# Mutating a nanobody against a FecR N-terminal domain-containing protein

The site on this Nitrosospira briensis protein posed a problem of mixed chemistry. Its helices set aromatic and aliphatic side chains among charged ones and ran on into a loop, so a binder had to cover oily surface without stranding polar groups.

Target sequence: MAGVQREDIVWKTAVEWVIREHGSSNSADLKELIAWLNQDSSHRAAYEEASRIWLLAVFVPSSTPPSNE

Starting nanobody (VHH): QVQLQESGGGLVQPGGSLRLSCAASGFTSRIHLMRWYRQAPGEEREFVAFIIPVVDYTNYADSVKGRFTISRDNGKNTLYLQMNSLKPEDTAVYFCVADAFRRPPSWGQGTQVTVSS

Predicted complex (target, then binder):
């Protein structure tokens, strides 16, 4: 695909996977996720970032950055 | 670096409403997550709500569900928090937080909300 905004599409897909994972999951979802992650290293990178922001979003910060960072 | 400026805080009676705004400026492309936190005097900072802009997914702390609504301008990096049915326990400094790809989180300076009869 010679698509413009491929990076945005990959990011959206990764976020959607993380949301599904925390809402409900089953073996079919896991199989599809693994297949998608194996298609491209950028998919893995996006999924890792989406997982990280999910953890940040739902967790009370254990360390608040200084105001000048 | 993203700069965040909160506004809309103030003094309100119980049962009242306020709308907080958070304007994001500077290097605002690729903001992945926007959040509201609050902190009352002598207490730890508390999660209030978040939004994931790419899909407009929202989530709230149990203490504010049904009363607060997080939103943003379509295509803009302005975050809102509509606060209805305010209670004295909602009194706090409210902070907006933005997470951008490859950047540490940016925090606003906070805006004071006081709910008092």
């Amino acid at each position: 695909m010679a698509g413009v905004q491929r990076e945005d599409i990959v990011w959206k897909t990764a976020v959607e996977w993380v949301i599904r994972e925390h809402g409900s999951s089953n073996s079919a979802d896991l199989k599809e996720l693994i297949a998608w992650l194996n298609q491209d290293s950028s998919h893995r990178a996006a999924y890792e970032e989406a997982s990280r922001i999910w953890l940040l979003a739902v967790f009370v910060p254990s360390s608040t950055p200084p105001s000048n960072e | 670096q993203v700069q965040l400026q909160e506004s809309g805080g103030g003094l309100v009676q119980p049962g009242g409403s306020l709308r907080l705004s958070c304007a994001a400026s500077g290097f605002t492309s690729r903001i992945h997550l926007m959040r509201w936190y609050r902190q009352a005097p002598g207490e730890e900072r508390e999660f209030v709500a978040f939004i994931i802009p790419v899909v407009d997914y929202t989530n709230y702390a149990d203490s504010v569900k049904g009363r607060f609504t997080i939103s943003r301008d379509n295509g803009k990096n302005t975050l809102y928090l509509q606060m209805n049915s305010l209670k004295p326990e909602d009194t706090a400094v409210y902070f907006c937080v933005a997470d951008a790809f490859r950047r540490p989180p940016s925090w606003g300076q906070g805006t004071q909300v006081t709910v008092s009869s």

All structures and outcomes here were predictions of the interface, and none was tested by experiment. Residues were numbered sequentially along each chain, without an antibody scheme. Each mutant was made from, and compared with, the best design so far, called the working design.

## 1. Y57L

The binder's Tyr57, in CDR2, lay against target Ile19 and Trp54. With leucine there, predicted affinity was lower. No reliable pose emerged, perhaps because leucine lacked the ring's reach and flat face.

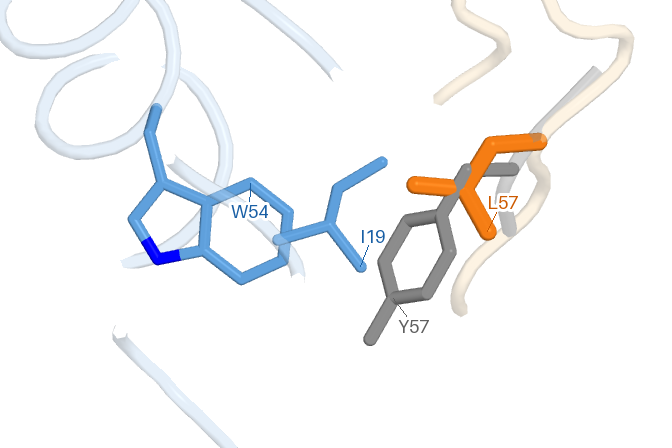
Y57L beside target Ile19 and Trp54, with the old side chain gray, the new one orange and target residues blue. Here and below, any dashes link polar atoms that lie close in one sampled model; some don't hold up in repeat predictions, and the text doesn't count them.

## 2. R30K

The binder's Arg30, in CDR1, had no persistent contact with the target. The lysine mutant ranked about level and was not kept. Lysine found no steady partner either, so exchanging these positive side chains apparently mattered little.

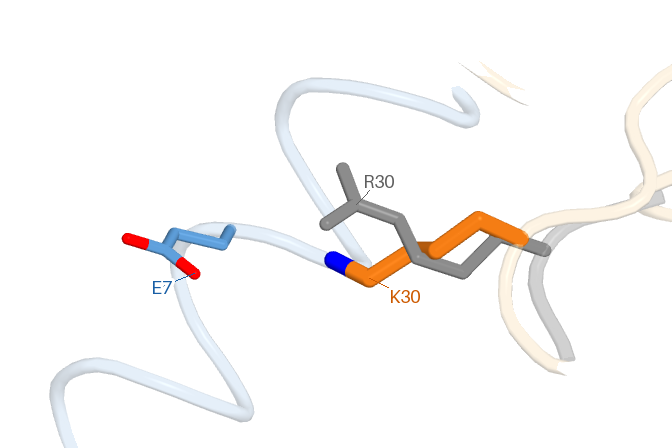
R30K near target Glu7.

## 3. R35Y

In CDR1, the binder's Arg35 hydrogen-bonded to the backbone of target Leu56. The tyrosine mutant was far inferior by the score. Its placement was uncertain; a rigid ring probably could not reproduce the bond made by arginine's long, flexible donor arm.

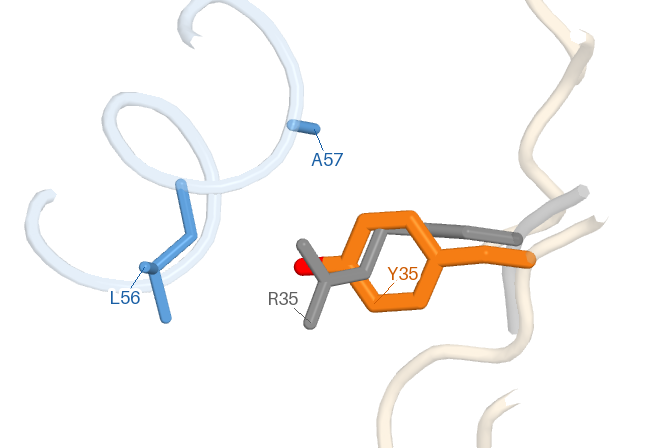
R35Y with target Leu56 and Ala57.

## 4. F50G

The binder's Phe50, in CDR2, rested on target Ala57 and Val58. Replacing it with glycine left predicted affinity essentially unchanged, and the working design stood.

Glycine made no steady contact, and the pose shifted. Binder Phe47 met target Val60 and binder Ile52 reached target Ile53 and Ala57, while binder Tyr37 left target Pro61. The repacking may have compensated for the missing ring.

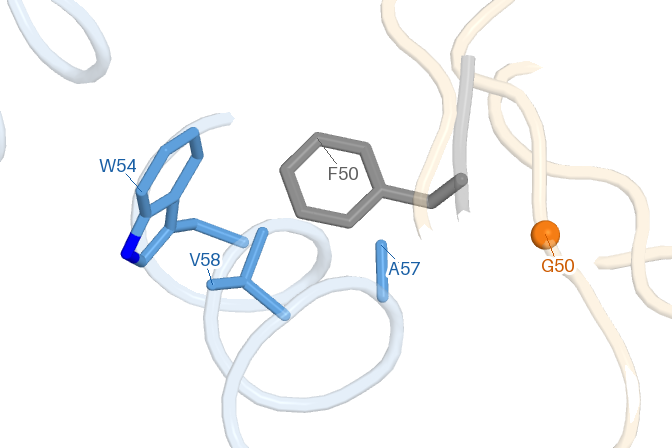
F50G with target Trp54, Ala57 and Val58.

## 5. F50I

Isoleucine next replaced the binder's Phe50 over target Ala57 and Val58. This mutant ranked lower and could not be placed with confidence. Its branched side chain may have fitted poorly while obstructing the repacking that glycine allowed.

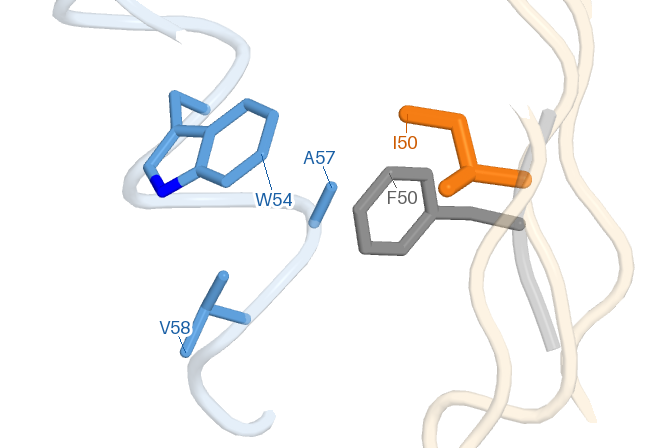
F50I with target Trp54, Ala57 and Val58.

## 6. Y57N

Asparagine took the place of the binder's Tyr57, which covered target Ile19 and Trp54. The result was inferior by the score. No dependable pose was found, and a short amide was presumably poor cover for two hydrophobic residues.

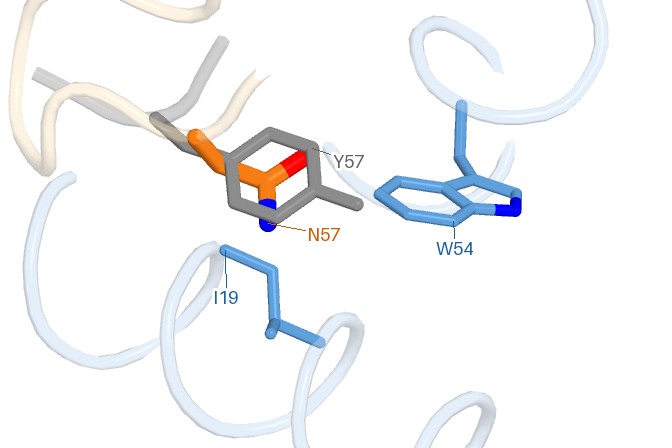
Y57N beside target Ile19 and Trp54.

## 7. R35S

The binder's Arg35, bonded to the backbone of target Leu56, became serine. Predicted affinity fell, and the pose was unresolved. Serine could donate a hydrogen bond but was probably too short to deliver it.

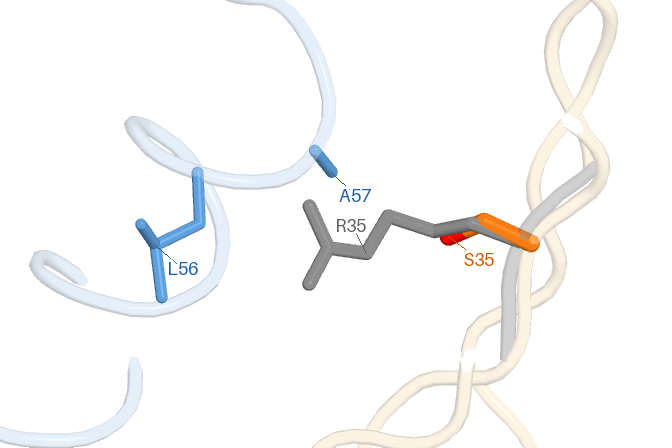
R35S, laid onto the earlier design's pose, with target Leu56 and Ala57.

## 8. V54Y

The binder's Val54, in CDR2, nestled among target Trp11, Lys12 and Val15. The tyrosine mutant ranked lower. It gave no trustworthy pose, possibly because the ring overfilled a space suited to valine.

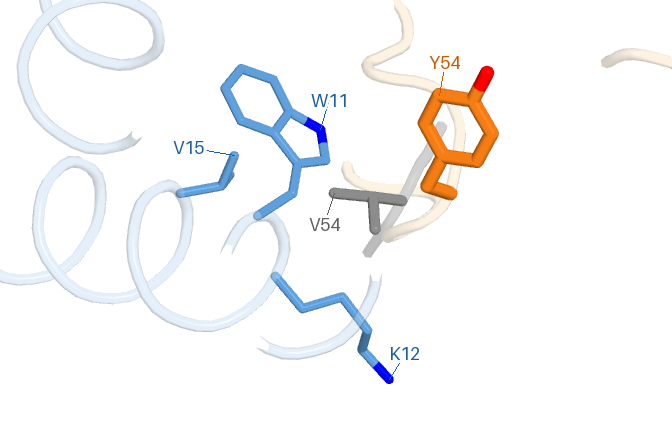
V54Y among target Trp11, Lys12 and Val15.

## 9. F50R

Arginine was substituted for the binder's Phe50, which sat on target Ala57 and Val58. Predicted affinity was much lower. No convincing pose formed; burying a charge against this nonpolar patch was likely costly.

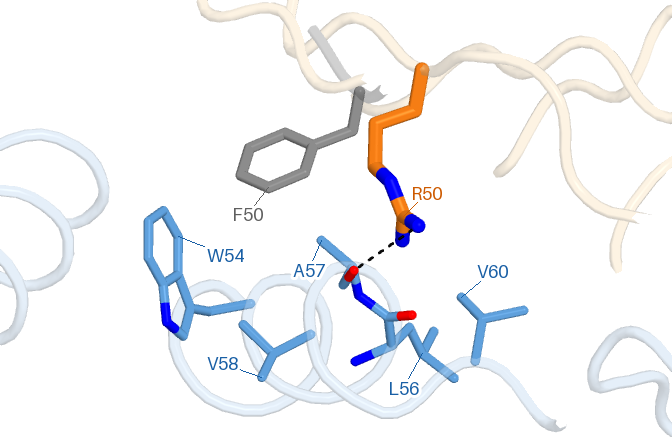
F50R with target Trp54, Leu56, Ala57, Val58 and Val60.

## 10. Y57I

The binder's Tyr57, against target Ile19 and Trp54, was changed to isoleucine. The mutant ranked far lower and had no well-defined pose. As with leucine, hydrophobicity seemed no substitute for the ring's shape, though the larger penalty went unexplained.

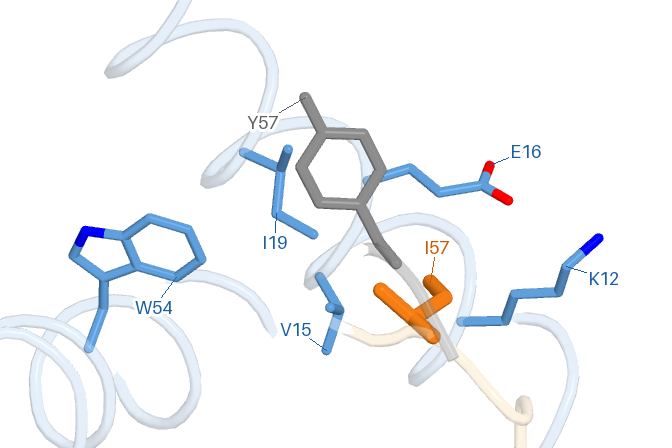
Y57I with target Lys12, Val15, Glu16, Ile19 and Trp54.

## 11. D99Y

The binder's Asp99, in CDR3, only grazed target Leu56. The tyrosine mutant was superior by the score and became the working design.

Tyr99 packed against that leucine, although binder Tyr37 lost contact with target Pro61. Replacing a water-loving carboxylate with a broad ring probably buried the leucine more favorably.

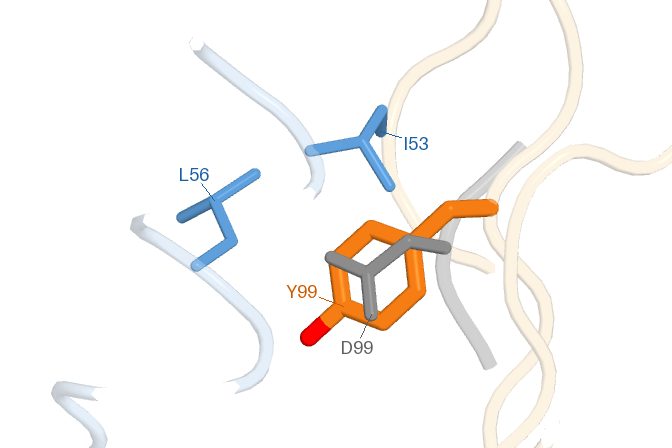
D99Y with target Ile53 and Leu56.

## 12. H32L

In the new working design, the binder's His32, in CDR1, touched target Trp11, Glu49 and Ile53. Leucine there gave lower predicted affinity.

It kept all three contacts, but a salt bridge that had formed between binder Arg30 and target Asp8 disappeared. A wholly nonpolar side chain may also have suited this partly charged patch less well.

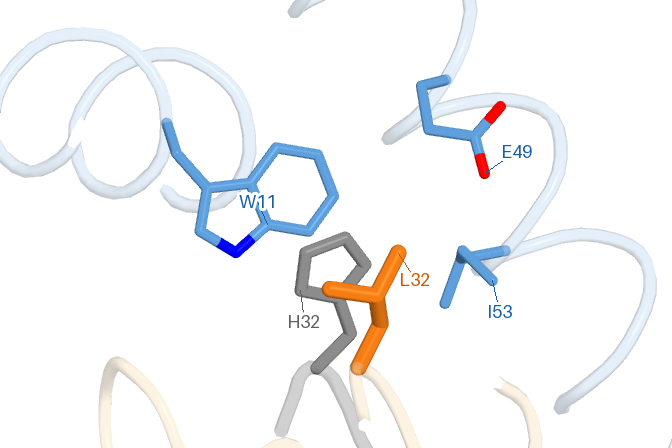
H32L among target Trp11, Glu49 and Ile53.

## 13. F50Y

The binder's Phe50, now resting on target Ala57 alone, gained a hydroxyl as tyrosine. The mutant was inferior by the score. It retained the alanine contact, so the contacts offered no explanation, though the hydroxyl may have lacked a partner.

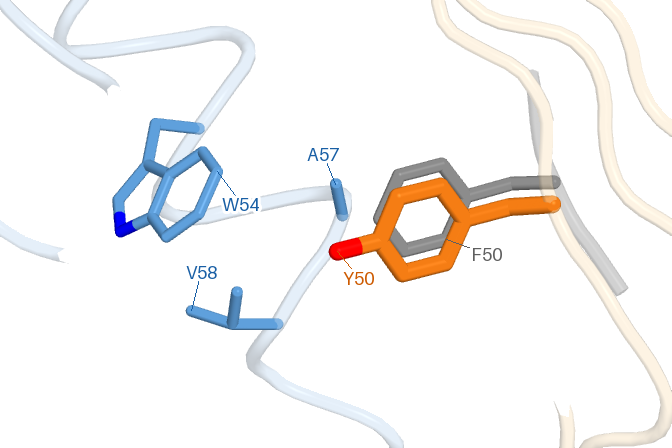
F50Y with target Trp54, Ala57 and Val58.

## 14. R35I

Isoleucine replaced the binder's Arg35, which still bonded to the backbone of target Leu56. This mutant ranked lower. Ile35 merely brushed target Leu56 and Ala57 and had no side-chain donor, again suggesting that the hydrogen bond mattered.

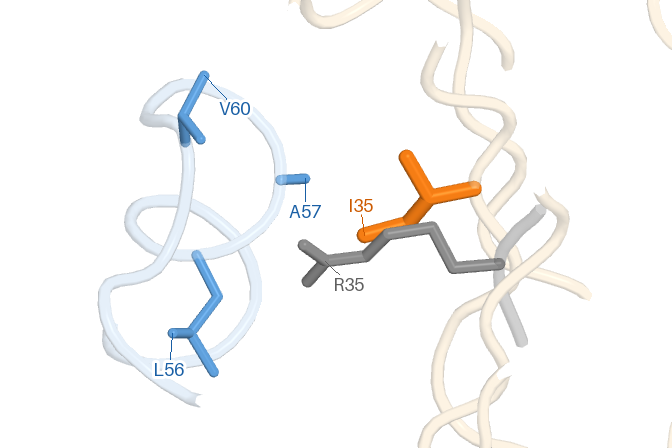
R35I with target Leu56, Ala57 and Val60.

## 15. Y57V

The binder's Tyr57, spanning target Ile19 and Trp54, was shortened to valine. Predicted affinity dropped.

Valine scarcely reached target Ile19. Binder Ile52 picked up target Trp54, but binder Val55 lost target Lys12. The small side chain apparently left the patch underfilled.

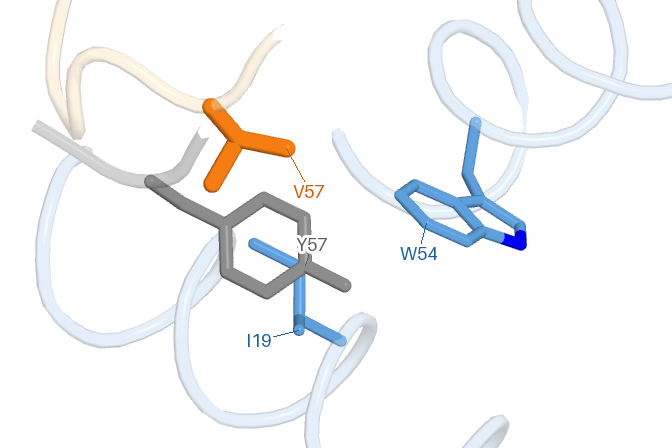
Y57V beside target Ile19 and Trp54.

## 16. F50W

The binder's Phe50, on target Ala57, was enlarged to tryptophan. The mutant ranked higher and was carried forward with D99Y.

Trp50 kept the packing and added a hydrogen bond to that alanine's backbone. The pose shifted, letting binder Arg35 also touch target Ala57 and bond to its backbone. The indole probably combined a flat face with a suitably placed donor, as no other residue tried there had.

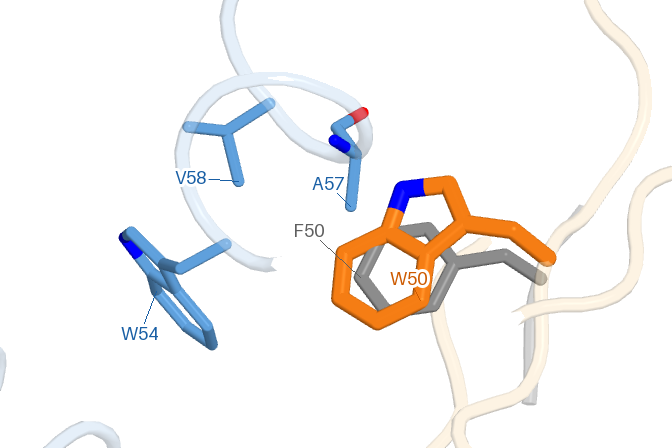
F50W with target Trp54, Ala57 and Val58.

## 17. Y57W

Tryptophan replaced the binder's Tyr57 against target Ile19 and Trp54. The mutant was markedly inferior by the score.

Both contacts survived, but the pose moved. Binder Arg30 lost its packing on target Trp11, and binder Arg35 lost both its packing and its hydrogen bond at target Ala57. The larger ring seemed to fit only by displacing the rest of the interface.

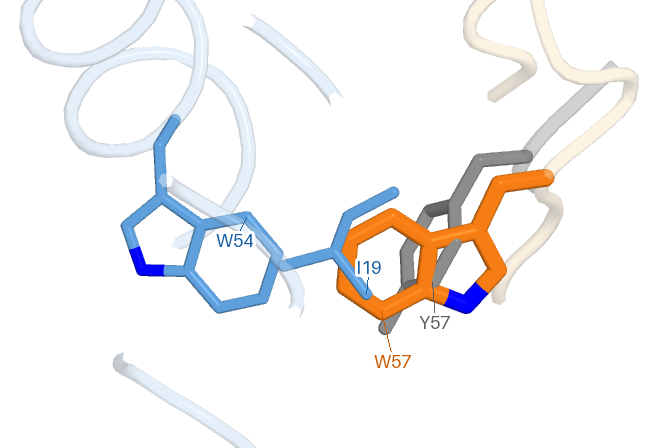
Y57W beside target Ile19 and Trp54.

## 18. H32E

The binder's His32, which touched target Trp11, Glu49 and Ile53 and now hydrogen-bonded to that glutamate, was changed to glutamate itself. Predicted affinity was higher, and the mutation was kept.

Glu32 retained the three packing contacts and formed a salt bridge with target Arg52, while binder Trp50 gained target Trp54. These gains apparently outweighed the like charge of nearby target Glu49 and the loss of histidine's hydrogen bond. Binder Arg35 also stopped packing on target Ala57, and binder Arg30 lost its bridge to target Asp8, so that bridge was evidently dispensable here.

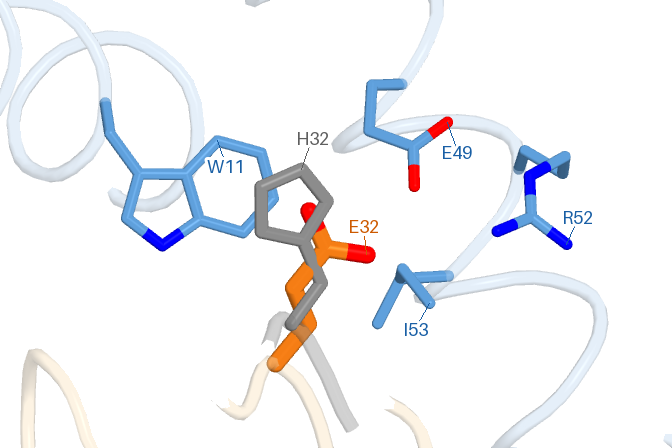
H32E among target Trp11, Glu49, Arg52 and Ile53.

## The final design and the target's preferences

The best design combined D99Y, F50W and H32E. It ranked far higher than the start, with a confidently predicted interface.

Final sequence: QVQLQESGGGLVQPGGSLRLSCAASGFTSRIELMRWYRQAPGEEREFVAWIIPVVDYTNYADSVKGRFTISRDNGKNTLYLQMNSLKPEDTAVYFCVAYAFRRPPSWGQGTQVTVSS

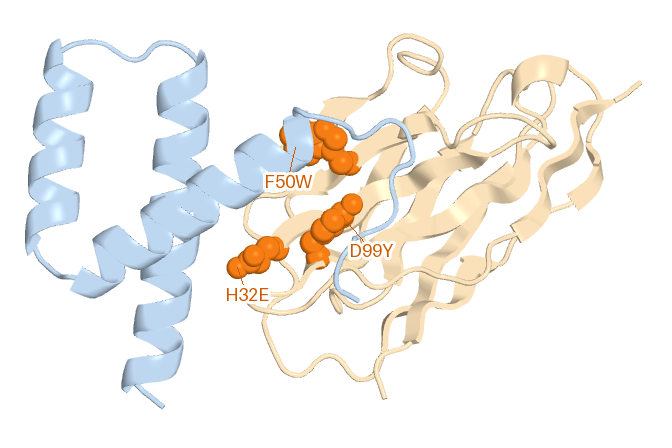
The whole final complex, with the target pale blue, the binder pale orange and side chains that differ from the start as orange spheres.

Around target Leu56 and Ala57, the predictions favored nonpolar cover together with donors able to reach the backbone. The binder's Arg35 bonded to both residues, its Trp50 supplied an indole and its Tyr99 covered the leucine. Binder Leu33, never varied, also packed there.

Elsewhere they favored a close fit: tyrosine at binder position 57 over target Ile19 and Trp54, and compact valine at binder position 54 among target Trp11, Lys12 and Val15. Binder position 32 did best with an acid that could pair with target Arg52 while still packing.

The predictions argued against giving up the binder's Arg35, replacing its Tyr57 with anything smaller or larger, or putting a bulky ring at its position 54. They also disfavored leucine at binder position 32, and isoleucine, tyrosine or especially arginine at binder position 50.